Antibody Fv design against a Penicillium PEBP-like protein

The target is a PEBP-like protein from Penicillium, possibly a single domain of it. The binding site combines its N-terminus and the adjoining helix, a charged loop, a methionine-bearing loop and the C-terminal tail. All structures and binding effects described here are computed, not measured.

Target sequence: MGILDYIQYGLGRALYPVRGHDSRQIIHHPAFKDVSAPNMLIEAPECGPSGSMMLPKHSGRGEDLLPELRWMPPESNEPVKEYVLICEDIDIPLPLVIHHGLFWAIPPSVTSAVPANVAAKPDVANQRRTDAGWRFIPNPMGTSYGGPAPPFGHGPHRYVFTIIALNDTLQFSEPEKASKDDIKNAMVGKVIGWGQWIGVFERIWGA

Starting Fv: VH: EVQLVQSGAEVKKPGASVKVSCKASGFNIASFIIHWVRQRPGQGLEWIGWILQKFGATMFDPKFQGKARITVDASISTAYLELSRLRSDDTAVYYCSRSTLSYWGQGTLVTVSS VL: AVVMTQTPLSLPVTLGQPASISCKSSQSLLASDGYNELNWFQQRPGQSPKRLIYLASDRVSGVPDRFSGSGSGTDFTLKISRVEAEDLGVYYCWQNFQEPYTFGQGTKLEIK

Predicted structure:
């Protein structure tokens, strides 16, 4: 419990009401207008049903490991051509949503993700690729994926893992420079399905 | 992938200063705590201090207060340890590390001798 | 400052046998969320330290399961169920509960 933890606690308590940014999630972007309800199953077997607590190894207290995720393709008349996977913290103590991970160019044959899939060694990270060959958008901390690290005293944070199925690939002239907004805009007209799993993590003061 | 790559070995005379660098890749150096740790020849590990650049905050072990200075230049993704008024017992390997010492640089040998 | 005391400082071992290292802190390392802020590191000869255990008992991914950490409050233990040649080196406990963060003195694990 360093001095920064005590500062976090004071700020977390003061900013407790700043949370619940559900309407700012990626699924509320116009790209999802034709798929207003989820139609894909996604699970995290290490953690349990959606709404389960994430384990210490998944968090900033431990190793920032992506929880194992498994999904099924949407039931759709159109074949999947690409998946996008995003993890959003919707309870941060600011009036915005940040991503902890955003991966695109995931092949349609892929229906699971593990920590090794999102790792990025230096030789591929400059191309914004993971070791599995997926593309990624760095999170605000500059990593491909970061685990939960909510402030002490701010209450539980929801980490929303959204899997998105596209009927066409995302194409950019400079894919290594694509932004989160570029991904959202390029998905317009291509989203055929999505699903969510929600992990929870909290740092309780006085436990 | 997180990497921390440090500057090369230094040889200094007593009374001089040295500035050791630690270049980070795979993360935004300003957003993470960076530690410096010392290991004198044949001795154990000693924590020197940390910096969290985004808050402009540093903390030092009292025995290094006024001796060590830790800075970050985020534009080149590099942390620095500066040691002043070097003595022969400052001869050591100096390591940078991140967060809860989960990633380590390769170490920098600083030798202080006349 | 929190004083971290390791015993023994030198631990001669026979390959294939268990090893146990004690670390005691001068004050409790139990954080307000119920986790102990105690870590174990391995330093092989000529190498940087490597974290093995965090939060007293959680093994870093990729660390062999023959390593285990236990304890709470002020008393902590690192165990190696069957020592292999690659396990030789120096082991440190480290607390990040209260600045200044402090290491134990180290325990040198070496062949008999």
């Amino acid at each position: 419990m360093g001095i920064l933890d005590y500062i976090q606690y004071g700020l977390g308590r003061a900013l407790y009401p700043v949370r619940g940014h559900d309407s700012r999630q990626i699924i509320h972007h116009p790209a999802f207008k034709d798929v207003s309800a989820p139609n894909m199953l996604i699970e995290a077997p290490e953690c349990g049903p959606s709404g389960s607590m994430m384990l210490p190894k998944h968090s900033g207290r431990g190793e920032d490991l992506l929880p194992e995720l498994r999904w099924m393709p949407p039931e759709s008349n159109e074949p999947v051509k690409e998946y996008v996977l995003i993890c959003e913290d919707i309870d941060i103590p600011l009036p915005l949503v940040i991503h902890h991970g955003l991966f695109w160019a995931i092949p349609p044959s892929v229906t699971s993700a593990v920590p090794a899939n999102v790792a990025a060694k230096p030789d591929v990270a400059n191309q914004r690729r993971t070791d599995a060959g997926w593309r990624f958008i760095p999170n605000p901390m500059g990593t491909s994926y970061g685990g939960p690290a909510p402030p002490f005293g701010h209450g539980p944070h929801r980490y929303v893992f959204t899997i998105i199925a596209l009927n066409d690939t995302l194409q950019f002239s400079e894919p290594e420079k694509a932004s989160k907004d570029d991904i959202k805009n390029a998905m317009v007209g291509k989203v055929i399905g999505w699903g969510q799993w929600i992990g929870v993590f909290e740092r309780i003061w006085g436990a | 992938e997180v990497q921390l790559v440090q500057s090369g070995a230094e040889v200094k005379k007593p009374g001089a200063s040295v500035k050791v660098s630690c270049k980070a890749s795979g993360f935004n150096i300003a957003s993470f705590i960076i530690h410096w740790v010392r290991q004198r020849p044949g001795q154990g590990l000693e924590w020197i201090g940390w910096i969290l650049q985004k808050f402009g905050a540093t903390m030092f072990d009292p025995k290094f207060q006024g001796k060590a200075r830790i800075t970050v230049d985020a534009s080149i993704s590099t942390a620095y340890l500066e040691l002043s008024r070097l003595r022969s017992d400052d001869t050591a390997v100096y390591y940078c590390s991140r967060s809860t010492l989960s990633y380590w640089g390769q170490g920098t040998l600083v030798t202080v001798s006349s | 400052a929190v004083v971290m005391t390791q015993t023994p400082l030198s631990l001669p071992v026979t390959l294939g046998q268990p090893a146990s290292i004690s670390c005691k802190s001068s004050q409790s390392l139990l954080a307000s969320d119920g986790y102990n802020e105690l870590n174990w590191f391995q330093q092989r000869p000529g190498q940087s330290p490597k974290r093995l255990i965090y939060l007293a008992s959680d093994r870093v991914s990729g660390v062999p399961d023959r390593f285990s950490g236990s304890g709470s409050g002020t008393d902590f233990t690192l165990k190696i169920s069957r020592v292999e040649a690659e396990d030789l080196g120096v082991y440190y406990c480290w607390q990040n509960f209260q600045e200044p963060y402090t290491f134990g003195q180290g325990t040198k694990l070496e062949i008999k």

Binder residues are marked HC (heavy chain) or LC (light chain) and numbered sequentially along each chain. Unmarked residues are the target's. Each mutant is built on and compared with the template, the best design so far.

LC Q98F, in CDR-L3, ranks lower than the starting template. Both side chains only graze M1, so the ring finds no new packing. LC S32 meanwhile loses its contacts with W205 and A207, which suggests an indirect cost at the target's tail.

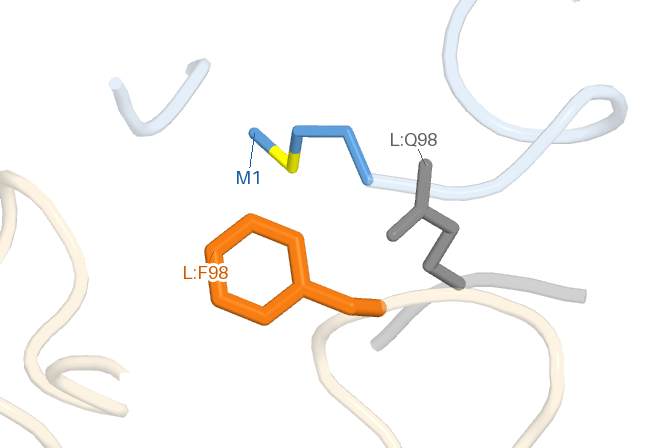
LC Q98F beside M1, with the old side chain gray, the new one orange and target residues blue. Only one of the repeated predictions is pictured each time, with dashes for its possible hydrogen bonds; only those that persist from model to model count as bonds in the text.

HC L52H with LC S32G is predicted to stabilize the complex and becomes the template. In CDR-H2, histidine packs against L4 as leucine did, and nearby HC F55 now joins it. In CDR-L1, glycine gives up the W205 packing, and the backbone hydrogen bond shifts from A207 to G206. Glycine's flexibility may suit the tail, but neither substitution is tested alone.

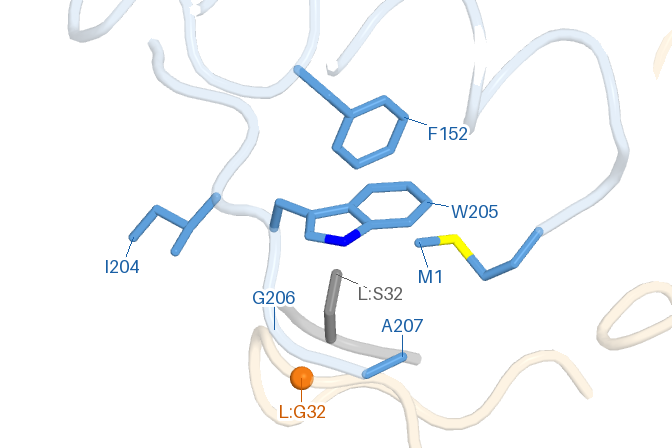
LC S32G with M1, F152 and the tail from I204 to A207.

With HC I33V, HC K54L and HC F55Y, predicted binding is stronger, and all three are carried forward. The smaller valine in CDR-H1 withdraws from L4, and HC position 54 has no lasting contact either way. The tyrosine keeps the L4 packing, extends it to I7 and hydrogen-bonds to Q8. A ring with a polar tip suits this partly hydrophobic helix and is the likeliest contributor, though it is not isolated.

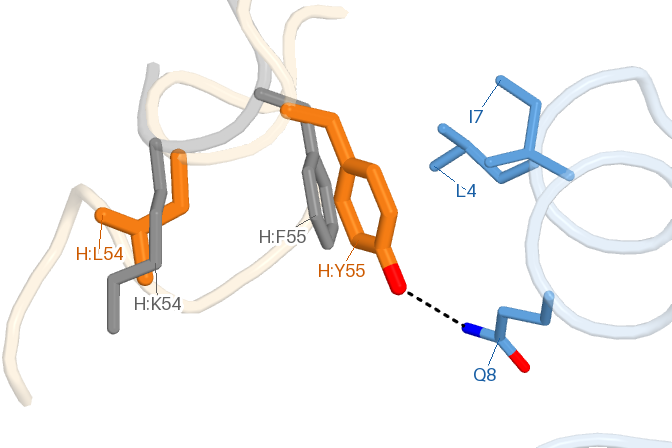
HC F55Y and HC K54L with L4, I7 and Q8.

The mutant LC Y35V, LC E37L, LC S61E is far inferior by the score. In CDR-L1, valine loses the tyrosine's packing on P56, and leucine cannot keep the salt bridge to R61. In CDR-L2, glutamate retains the backbone hydrogen bond to E63 but replaces serine's hydrogen-bonding side chain with a like charge. Any of these could contribute.

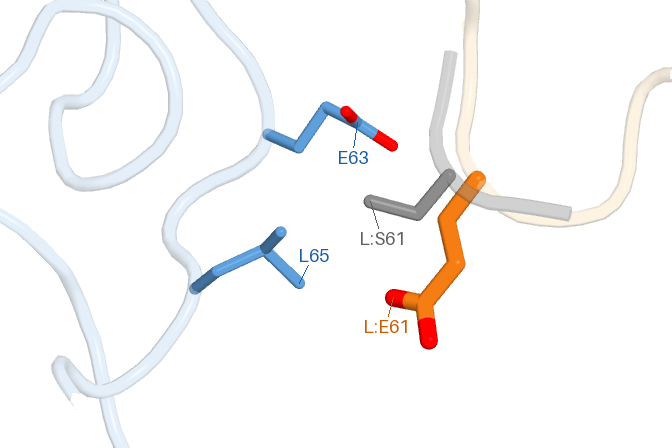
LC S61E with E63 and L65.

LC E99S ranks much lower. This CDR-L3 glutamate packs against G2 and hydrogen-bonds to the backbone of I3, whereas serine holds no contact. Exposed backbone amides at the start of a helix are good partners for a carboxylate, and serine is probably too short to reach them.

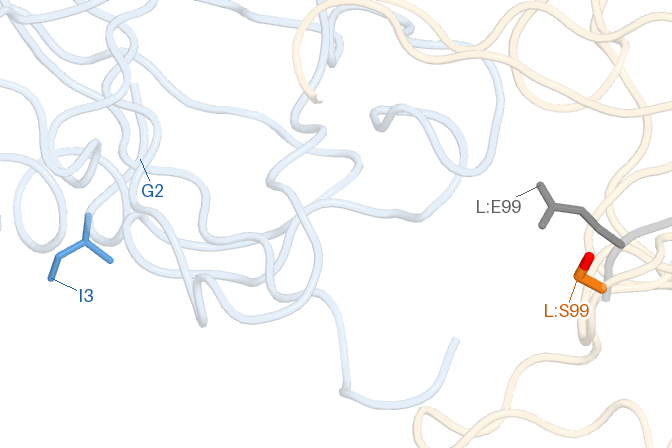
LC E99S with G2 and I3.

LC L55F leaves predicted binding about the same, so the template stays. Both residues pack on P56 and R61, suggesting that this CDR-L2 position accepts either hydrophobic shape. A new salt bridge from HC R98 to D64 may offset the one lost between LC D33 and R61.

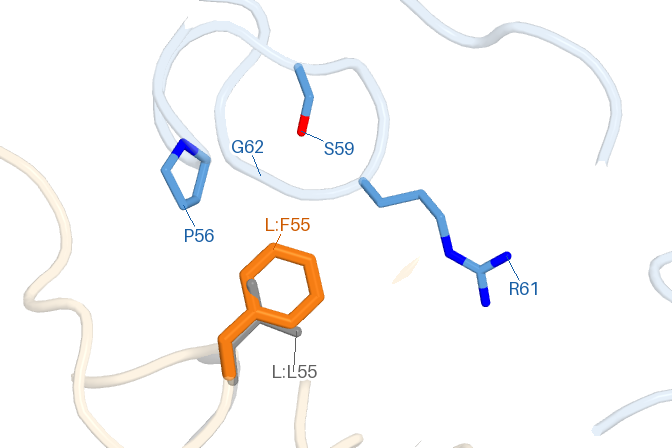
LC L55F with P56, S59, R61 and G62.

Together, LC G32L and LC Y35K are predicted to destabilize the complex greatly. Leucine adds packing on G206, but lysine leaves P56 and lies against the positively charged R61. LC L55 also loses P56 and R61. As in the mutant containing LC Y35V, removing the ring coincides with looser packing here, although the leucine may share the blame.

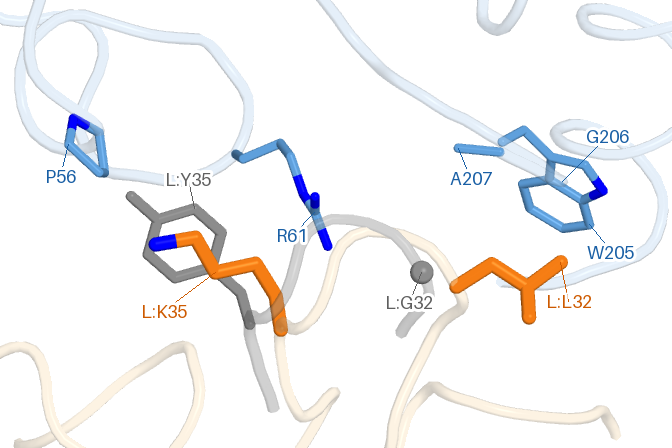
LC G32L and LC Y35K with P56, R61, W205, G206 and A207.

For HC F32V, in CDR-H1, predicted binding is much weaker. Phenylalanine packs against M141, which valine scarcely reaches. Methionine pairs well with aromatic rings, and this one may also steady the wider interface, since HC Q3 loses P122 and HC Y55 loses its bond to Q8.

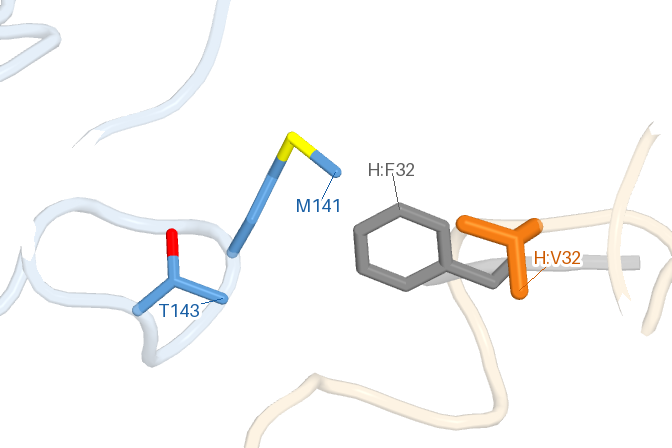
HC F32V with M141 and T143.

LC A31T is superior by the score and enters the template. Alanine only brushes M1, while threonine packs against it, and LC D33 gains a hydrogen bond to the I204 backbone. The slightly larger side chain appears to fill a gap and settle CDR-L1 against both target termini.

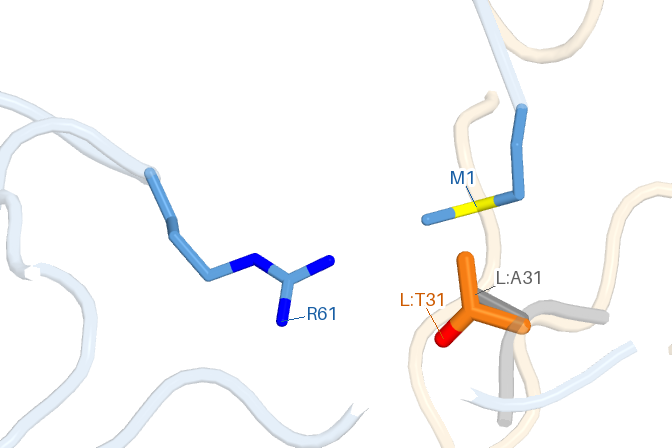
LC A31T with M1 and R61.

Combining HC H52Q, HC Q53L and HC Y55E in CDR-H2 gives a far lower rank. Glutamine loses histidine's packing on L4, and HC position 53 stays out of contact. Glutamate still touches L4 but loses I7 and Q8. These flexible polar side chains probably cover the helix less well than the rings do.

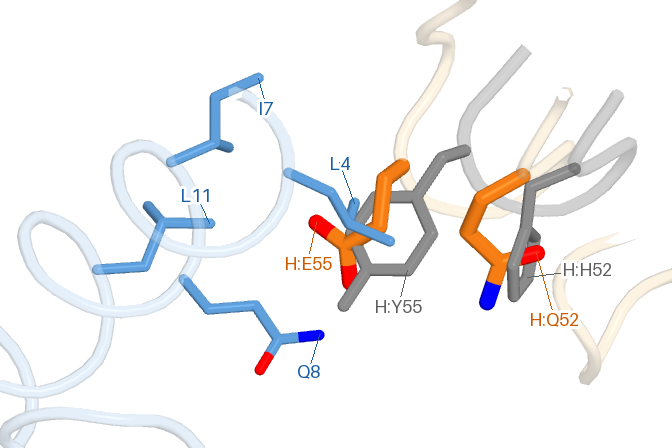
HC Y55E and HC H52Q with L4, I7, Q8 and L11.

HC F27T, LC L30D and LC Y101I yield much weaker predicted binding and a different pose. The CDR-H1 phenylalanine only skims M141 to T143, whereas threonine packs on T143 and makes backbone hydrogen bonds with A120 and S144. LC position 30 has no stable contact either way, and the isoleucine loses a faint one with G2. The contacts do not explain the drop, but the original residues may support loop shape.

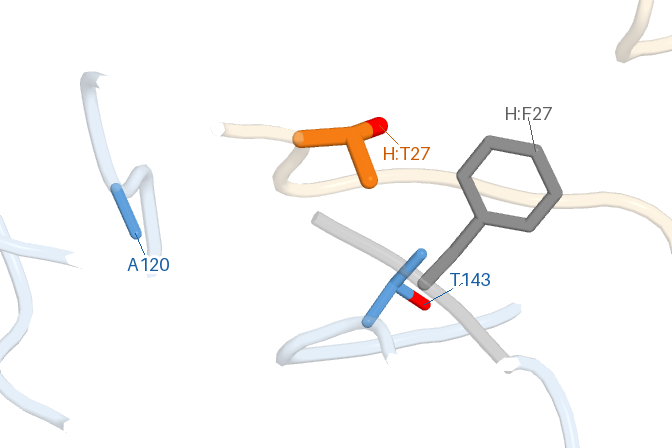
HC F27T with A120 and T143, the old binder overlaid on the new pose.

The set HC F27M, HC Y55H and LC F97L is markedly inferior by the score. Methionine gains packing on A125, F136 and G142 and a backbone bond to S144. In CDR-L3, the backbone bond moves from M1 to G2. Histidine loses the tyrosine's hold on L4, I7 and Q8, plausibly outweighing the gains.

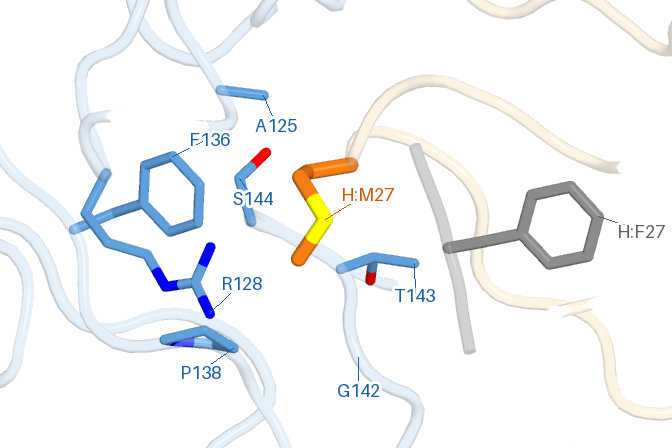
HC F27M with A125, F136, G142 and S144, the old binder overlaid on the new pose.

HC S31G plus LC T31R is predicted to destabilize the complex. Glycine gives up most of serine's contact with M141. Arginine keeps the M1 packing and forms a salt bridge with D5, but sits close to R61. Repulsion or lost packing may cancel the benefit of the bridge.

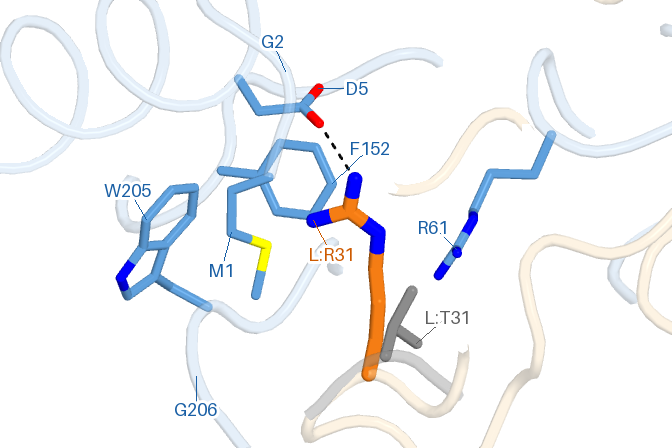
LC T31R with M1, D5, R61 and neighboring target residues.

HC Y55L, LC V60A and LC F97Y together rank far lower. Leucine barely reaches L4 and loses I7 and Q8, while LC position 60 remains marginal to E63. The CDR-L3 tyrosine adds M1 packing and a backbone bond to G2. Losing HC Y55 is again the likeliest cause, with hydrophobicity alone apparently insufficient there.

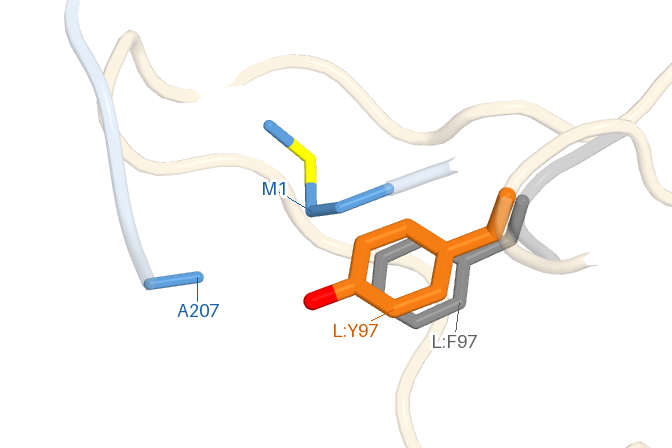
LC F97Y with M1 and A207.

With HC F27Y, LC Y54E and LC R59Y, predicted binding is far weaker, and the pose is too uncertain to assign new contacts. In the template, HC F27 and LC R59 touch the target only lightly, but the framework residue LC Y54 packs on K57, G62 and E63 and hydrogen-bonds to E63. Glutamate would remove that ring and bring a like charge toward E63, a possible explanation.

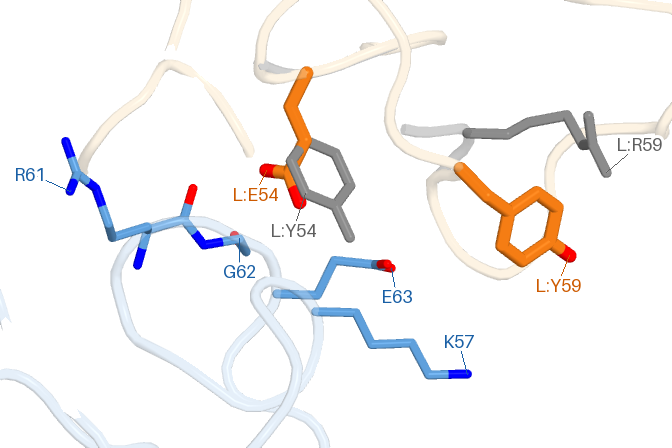
HC-bound pose of the earlier design with the variant overlaid, showing LC Y54E and LC R59Y near K57, R61, G62 and E63.

The best design carries HC I33V, HC L52H, HC K54L, HC F55Y, LC A31T and LC S32G. It ranks far higher than the start, and its interface is predicted with confidence.

Final Fv: VH: EVQLVQSGAEVKKPGASVKVSCKASGFNIASFVIHWVRQRPGQGLEWIGWIHQLYGATMFDPKFQGKARITVDASISTAYLELSRLRSDDTAVYYCSRSTLSYWGQGTLVTVSS VL: AVVMTQTPLSLPVTLGQPASISCKSSQSLLTGDGYNELNWFQQRPGQSPKRLIYLASDRVSGVPDRFSGSGSGTDFTLKISRVEAEDLGVYYCWQNFQEPYTFGQGTKLEIK

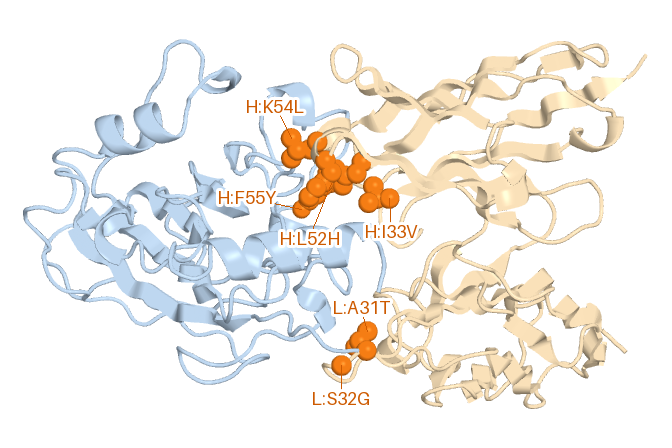
The final complex, with the target pale blue, the binder pale orange and side chains changed from the start as orange spheres.

The predictions favor rings along the target's N-terminal helix, with HC W50 and HC H52 on L4, and HC Y55 spanning L4, I7 and Q8. The N-terminus suits the long carboxylate of LC E99 and a modest threonine at LC position 31, while M141 favors the aromatic HC F32. Shortening LC E99 or HC F32 is costly even as a single substitution.

On evidence mostly from combined substitutions, the charged loop favors the acidic LC D33 and LC E37 at R61, the rings of LC Y35 and LC Y54, and a neutral hydrogen-bonding LC S61 at E63. LC position 55 accepts leucine or phenylalanine. The predictions argue against positive charge beside R61, negative charge beside E63, and trading away HC Y55 for contacts elsewhere.